Client: The target is a TPR repeat protein from Marinobacter: MVHRFRPSWLSGLLVLLWLTGCAGPSVTPEAHPKPEPDPVKAAELAEQGKAAWDSGEADQAIEDWTQAVRLNPADATTINNLALALADRHDYEAAADFLKQGIAESPGVPELHYNLAVISELYLLDLKTALSQYRAYEALSTEEDADVAGWIADLKRRLEE

The starting nanobody, numbered sequentially along its chain, is: QVQLVESGGGLVQAGGSLRLSCAASGFTFSVSPMHWYRQAPGKEREWVAAINNDSSTIHYADSVKGRFTISRDNAKNTVYLQMNSLKPEDTAVYYCNVRIIDPSGERKAYWGQGTQVTVSA

Predicted complex (target, then binder):
Amino acid sequence: MVHRFRPSWLSGLLVLLWLTGCAGPSVTPEAHPKPEPDPVKAAELAEQGKAAWDSGEADQAIEDWTQAVRLNPADATTINNLALALADRHDYEAAADFLKQGIAESPGVPELHYNLAVISELYLLDLKTALSQYRAYEALSTEEDADVAGWIADLKRRLEE
Amino acid sequence: QVQLVESGGGLVQAGGSLRLSCAASGFTFSVSPMHWYRQAPGKEREWVAAINNDSSTIHYADSVKGRFTISRDNAKNTVYLQMNSLKPEDTAVYYCNVRIIDPSGERKAYWGQGTQVTVSA
């Protein structure tokens, strides 16, 4: 059984877009005053970001989705898409930061935990975050995932738990 | 295709030193954490050390802390394991390892062929 990043329910192709990267503009979540929510404008930006992504305009998609998630931090689908797009250009720290913010707003969404765990383990070498997030994913999932169970067991041995 | 090739193993007396190398190809080395594992005869393979892409995060198993040093050279696509103060219980085949999303989009673990380290009393 093969595990890639968990795509949003609307965009499975994002997992398959691993590109050897050039350094694009870096986007990091910033500690800003929280903007007033605007879910209508956020939805428009999420759709614009999707259209940009589907046409190969990755930088535009990331800009649009960054604005969308700031105006609607509870949009877990757009947060996932943004994180996967950032990871596709090797911006793993920014991807993890957006996923953490998404979890703070939507802690019950399993795919946010899964994607944060994978990025933390495979690319950040943040093994404690990876283990805790895989466990959170398991606790929220209604289906058993033998691959994740094996990864948890391996991480426990590496962390001597 | 991903390839990992270990070298630098050999026979050494207790208290001695060895430096292992792992030459990597077929993936984006400069963004991938790298790992060393070892397997002693009759035992399960055990993790030894890990280093992230820019060497800012490094982990060691308790059994090797203070004696082993992991490092990497991204210009040479190579990860190293400097082993000092070697003990007979360090005798094992040493493997380097990477876990990545491969070009087909699958999460995979890749292993080298291993290099034998033998520490005599």

Consultant: Every structure and effect here is a prediction, with no binding measurements behind it.

Client: Should I expect Ile101 to Thr with Arg107 to Asp, both in the binder's CDR3, to boost binding? Ile101 packs against target Leu122 and Tyr123, while Arg107 forms a salt bridge with target Glu121 and touches Leu122 and Trp151.

Consultant: No, expect a steep decline. No reliable pose emerges. Aspartate would face a like charge at Glu121, and threonine offers less hydrophobic surface, so either could be responsible.

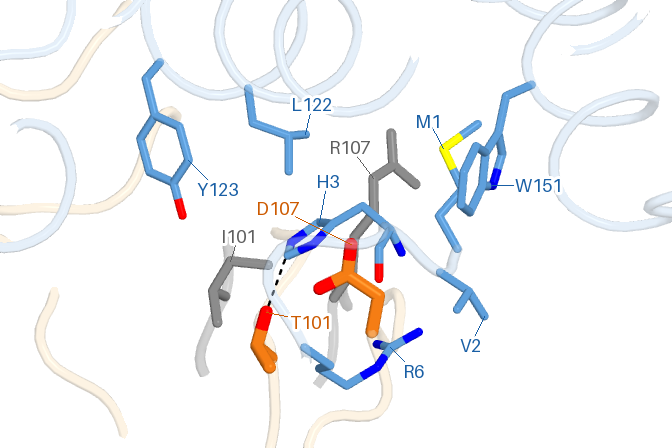
Ile101 to Thr and Arg107 to Asp near target Leu122, Tyr123 and Trp151, with old side chains gray, new ones orange and target residues blue. These views use one predicted model apiece and draw its polar contacts as dashes; the description keeps to bonds found in a majority of the models.

Client: Does Gly105 to Glu with Arg107 to Leu strengthen or weaken the complex? Gly105 has no steady contact, unlike Arg107 with its bridge to target Glu121.

Consultant: It weakens the predicted complex greatly, leaving no convincing pose. Leucine cannot replace the salt bridge, and losing glycine may restrict the loop.

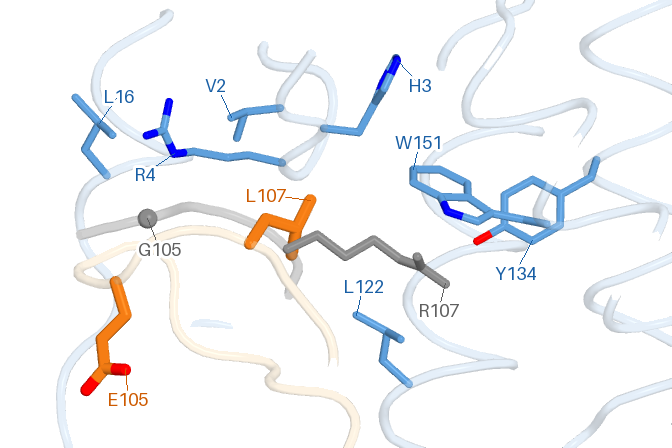
Gly105 to Glu and Arg107 to Leu, overlaid near target Arg4, Leu122 and Trp151.

Client: Say whether Val31 to Asn with Pro33 to Leu, in CDR1, raises binding. Val31 touches target His90 and Tyr92; Pro33 sits against Leu122, Tyr123 and Leu125.

Consultant: It doesn't; predicted binding falls sharply, and the binder's placement becomes uncertain. Compact, rigid proline may fit that hydrophobic patch in a way leucine cannot, though asparagine could contribute.

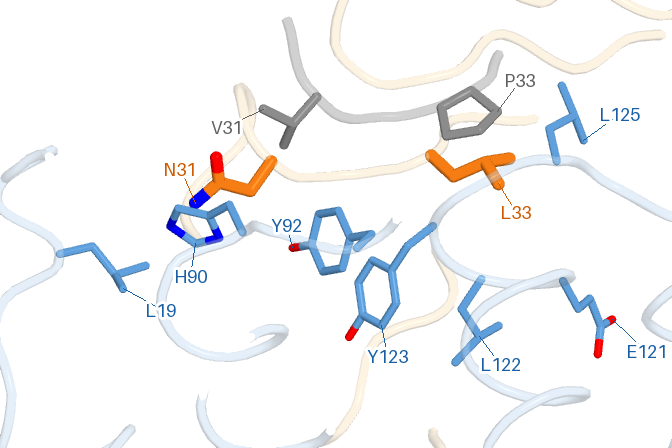
Val31 to Asn and Pro33 to Leu near target His90, Tyr92 and Leu122.

Client: Give me a call on Val31 to Phe with Thr57 to Arg: keep, cut, or indifferent? Val31 rests on target His90 and Tyr92, and Thr57, in CDR2, only grazes Leu125.

Consultant: Keep; predicted binding improves, and this variant becomes the running best. Phe31 touches only His90. Arg57 gains a salt bridge with target Glu93, a hydrogen bond to the Leu124 backbone and packing against Asp126. A long cationic side chain plausibly suits this acidic area, but the substitutions share the credit.

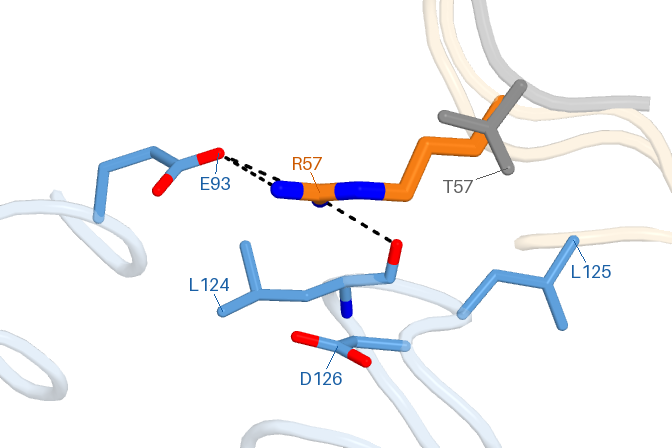
Thr57 to Arg beside target Glu93, Leu124 and Asp126.

Client: Is binding preserved, improved, or reduced following Asp102 to Arg with Gly105 to Glu? Asp102 has no steady partner, while the Gly105 backbone now hydrogen-bonds to target Arg4.

Consultant: Heavily reduced in the prediction, with no dependable pose. Glutamate might seem to suit Arg4, but the loop may need glycine's flexibility. The charge reversal at 102 is another suspect.

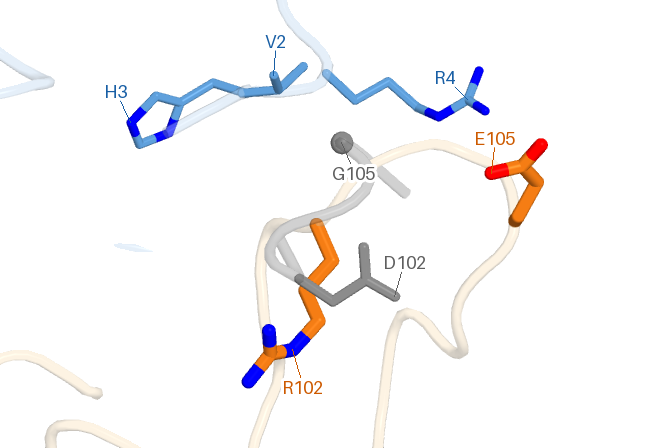
Asp102 to Arg and Gly105 to Glu, overlaid near target His3 and Arg4.

Client: Should I expect Ile51 to Val with Ser104 to Thr to boost binding? Ile51, in CDR2, brushes target Leu125, and Ser104, in CDR3, makes no lasting contact.

Consultant: No, expect a large decline, with no settled pose. The contacts don't explain this result for such conservative substitutions.

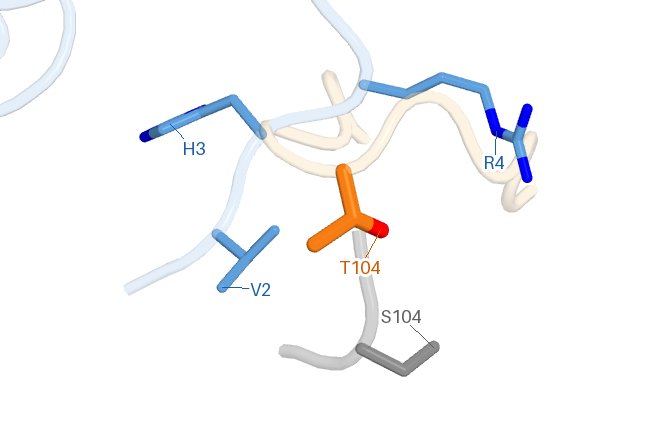
Ser104 to Thr, overlaid near target Val2, His3 and Arg4.

Client: Does Arg99 to Tyr with Arg107 to Leu strengthen or weaken the complex? Arg99, in CDR3, touches target Leu122 and bridges to Asp154, close to the like-charged Arg158. Arg107 now adds a hydrogen bond to Tyr134.

Consultant: It weakens the modelled complex severely, and no trustworthy pose remains. Neither replacement can form a salt bridge, which may outweigh any relief from repulsion.

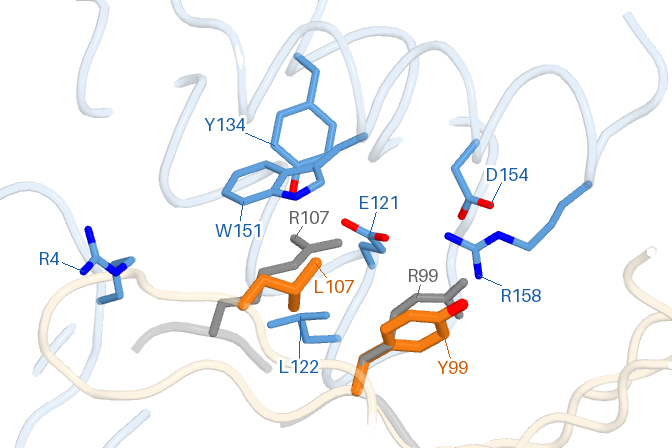
Arg99 to Tyr and Arg107 to Leu, overlaid near target Glu121, Asp154 and Arg158.

Client: Say whether Phe27 to Val, in CDR1, with Asp102 to Glu raises binding. Neither residue consistently touches the target.

Consultant: It does, by prediction, making this the running best. Neither new residue gains a steady contact, so any explanation, such as altered loop shape, is a guess.

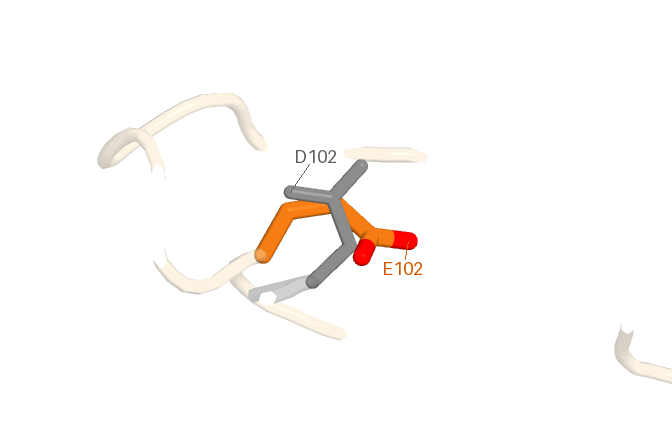
Asp102 to Glu, overlaid, with no target residue close enough to draw.

Client: Keep, cut, or indifferent on Pro33 to Lys with Arg99 to Phe? Pro33 meets target Leu122, Tyr123 and Leu125. Arg99 touches Leu122 near Arg158, now without its Asp154 bridge.

Consultant: Cut; predicted binding worsens drastically, with no credible pose. Lysine would put a long, charged side chain on a hydrophobic patch, and phenylalanine may fit poorly at 99.

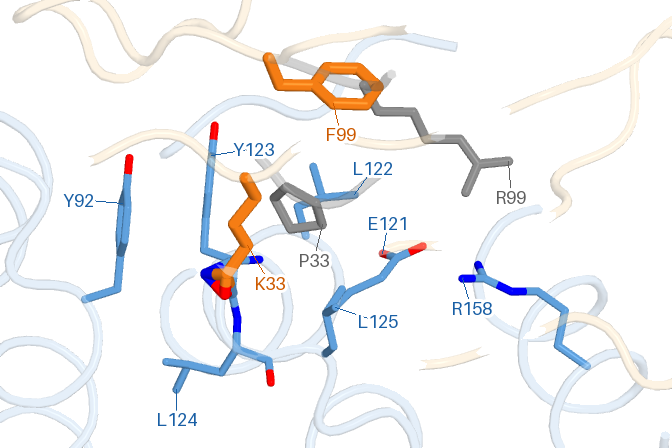
Pro33 to Lys and Arg99 to Phe near target Leu122, Leu125 and Arg158.

Client: Is binding preserved, improved, or reduced following Pro33 to Trp with Arg107 to His? Pro33 occupies that same patch, and Arg107 contacts target Glu121, Leu122, Tyr134 and Trp151.

Consultant: Greatly reduced, the prediction says, and the pose is unresolved. Tryptophan probably crowds proline's site, while histidine lacks arginine's reach and dependable charge.

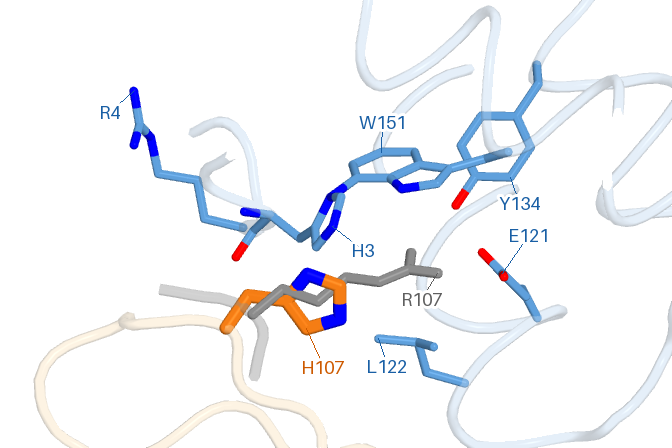
Arg107 to His, overlaid near target Glu121, Tyr134 and Trp151.

Client: Should I expect Phe31 to Asn with Ile100 to Arg to boost binding? Phe31 leans on target His90, and Ile100, in CDR3, has no regular contact.

Consultant: No, expect essentially no change, so the running best stays. Asn31 touches and hydrogen-bonds to His90, Arg100 packs against target Tyr123, and binder Ile101 picks up target Val118. Extra contacts need not bring a gain. Position 31 seems tolerant, which points toward Leu33 in the earlier variant containing Asn31.

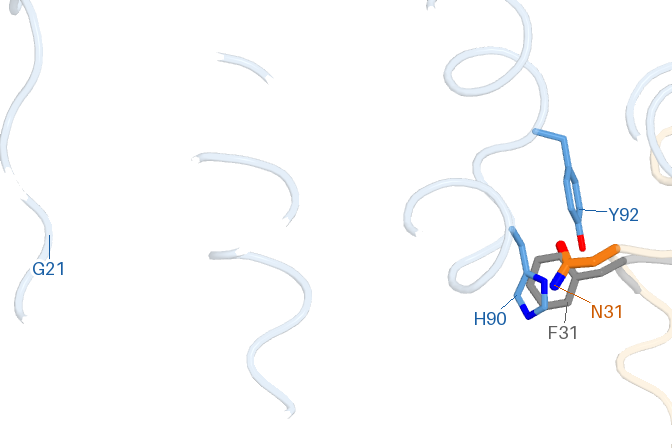
Phe31 to Asn beside target His90 and Tyr92.

Client: Does Pro103 to Asn with Arg107 to Gly strengthen or weaken the complex? Pro103 has no stable contact; Arg107 holds target Glu121, Leu122, Tyr134 and Trp151.

Consultant: It is predicted to weaken it substantially, with no clear pose. Glycine removes the side chain making those contacts, and both substitutions may loosen CDR3.

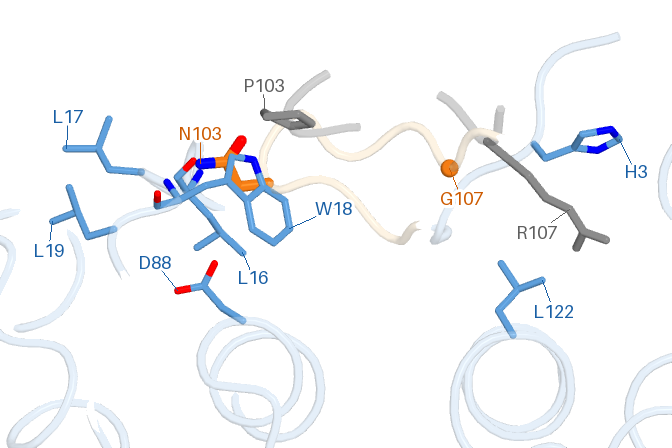
Pro103 to Asn and Arg107 to Gly, overlaid near target Trp18, Asp88 and Leu122.

Client: Say whether Arg99 to Met with Ile101 to Leu raises binding. Arg99 touches target Leu122 near Arg158. Ile101 packs against Phe5 and Leu122, with a backbone hydrogen bond to Tyr123.

Consultant: It does in the prediction, and this variant becomes the running best. Met99 keeps the Leu122 contact without a positive charge beside Arg158. Leu101 retains Phe5 and Leu122 but loses the hydrogen bond. Reduced repulsion may help. Tyrosine and phenylalanine also removed that charge, but they are more rigid and came with other potentially disruptive substitutions.

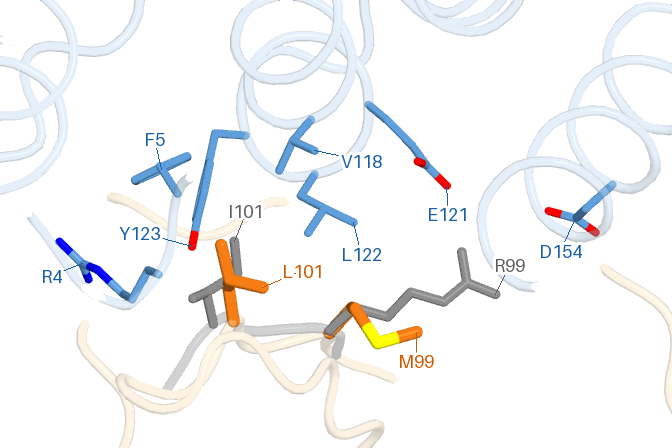
Arg99 to Met and Ile101 to Leu near target Phe5, Leu122 and Tyr123.

Client: What is your call on Arg57 to Lys with Gly105 to Pro: keep, cut, or indifferent? Arg57 engages target Glu93, the Leu124 backbone, Leu125 and Asp126. Gly105 just skims Arg4.

Consultant: Cut; predicted binding is far worse, with no secure pose. Proline may distort CDR3, and lysine offers fewer hydrogen-bond donors than arginine.

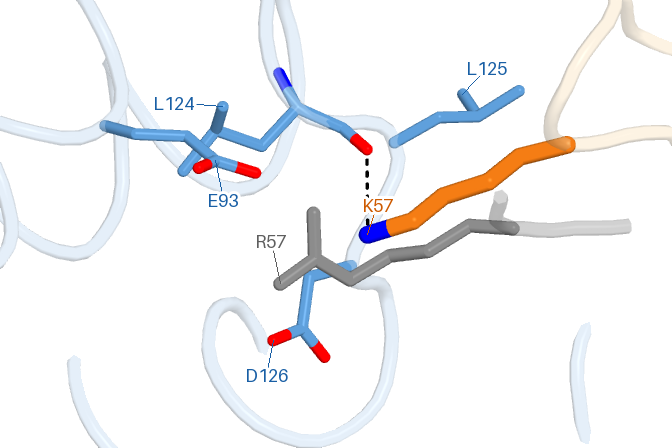
Arg57 to Lys near target Glu93, Leu124 and Asp126.

Client: Is binding preserved, improved, or reduced following Asn52 to Thr with Leu101 to Arg? Asn52, in CDR2, touches target Leu125, and Leu101 contacts Phe5 and Leu122.

Consultant: Sharply reduced, as modelled. The binder shifts: Thr52 still touches Leu125, but binder Ala50 loses it, and Arg101 keeps only Phe5. A charged residue probably suits the hydrophobic site at 101 poorly, though threonine may contribute.

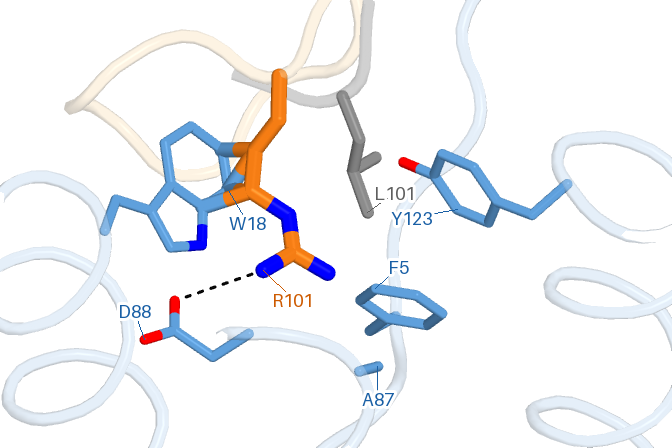
Leu101 to Arg, overlaid near target Phe5, Trp18 and Tyr123.

Client: Should I expect Phe31 to Val with Arg57 to Lys to boost binding? Phe31 touches target His90, while Arg57 spans Glu93, Leu124, Leu125 and Asp126.

Consultant: No, expect a decline. Val31 touches His90 and regains Tyr92, and binder Leu101 adds packing and a backbone hydrogen bond with target Tyr123. Lys57, however, keeps only the Leu124 backbone bond, so the lost Glu93 bridge is a likely cause. The pose survives, suggesting that Pro105 contributed to its earlier loss alongside Lys57.

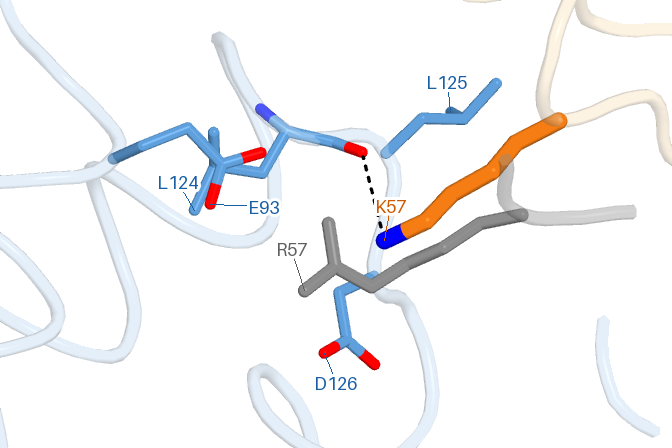
Arg57 to Lys beside target Glu93, Leu125 and Asp126.

Client: Which design comes out best overall?

Consultant: The one carrying Phe27 to Val, Val31 to Phe, Thr57 to Arg, Arg99 to Met, Ile101 to Leu and Asp102 to Glu. It is predicted to bind far better than the start, with a confidently modelled interface: QVQLVESGGGLVQAGGSLRLSCAASGVTFSFSPMHWYRQAPGKEREWVAAINNDSSRIHYADSVKGRFTISRDNAKNTVYLQMNSLKPEDTAVYYCNVMILEPSGERKAYWGQGTQVTVSA

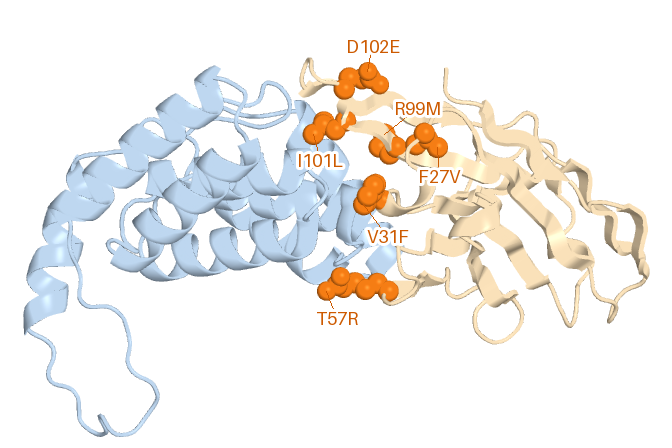
The final complex, target pale blue and binder pale orange, with changed side chains as orange spheres.

Client: What does this target want from a binder?

Consultant: The predictions favor close packing on target Leu122, Tyr123 and Leu125. Binder Pro33, Met99 and Leu101 supply nonpolar surface, while Ala50 and Asn52 meet Leu125 and His59 hydrogen-bonds to its backbone. Framework Trp47 rests on target Arg158.

Around that patch, they favor arginine at binder 57, reaching target Glu93, and at 107, reaching Glu121, Tyr134 and Trp151. Position 31, against His90, appears to accept aromatic or polar side chains.

They argue against bulk at 33, charge at 101, lysine at 57, and replacing Gly105 or Arg107. Because the substitutions all come in pairs, each of these single-position preferences remains an inference.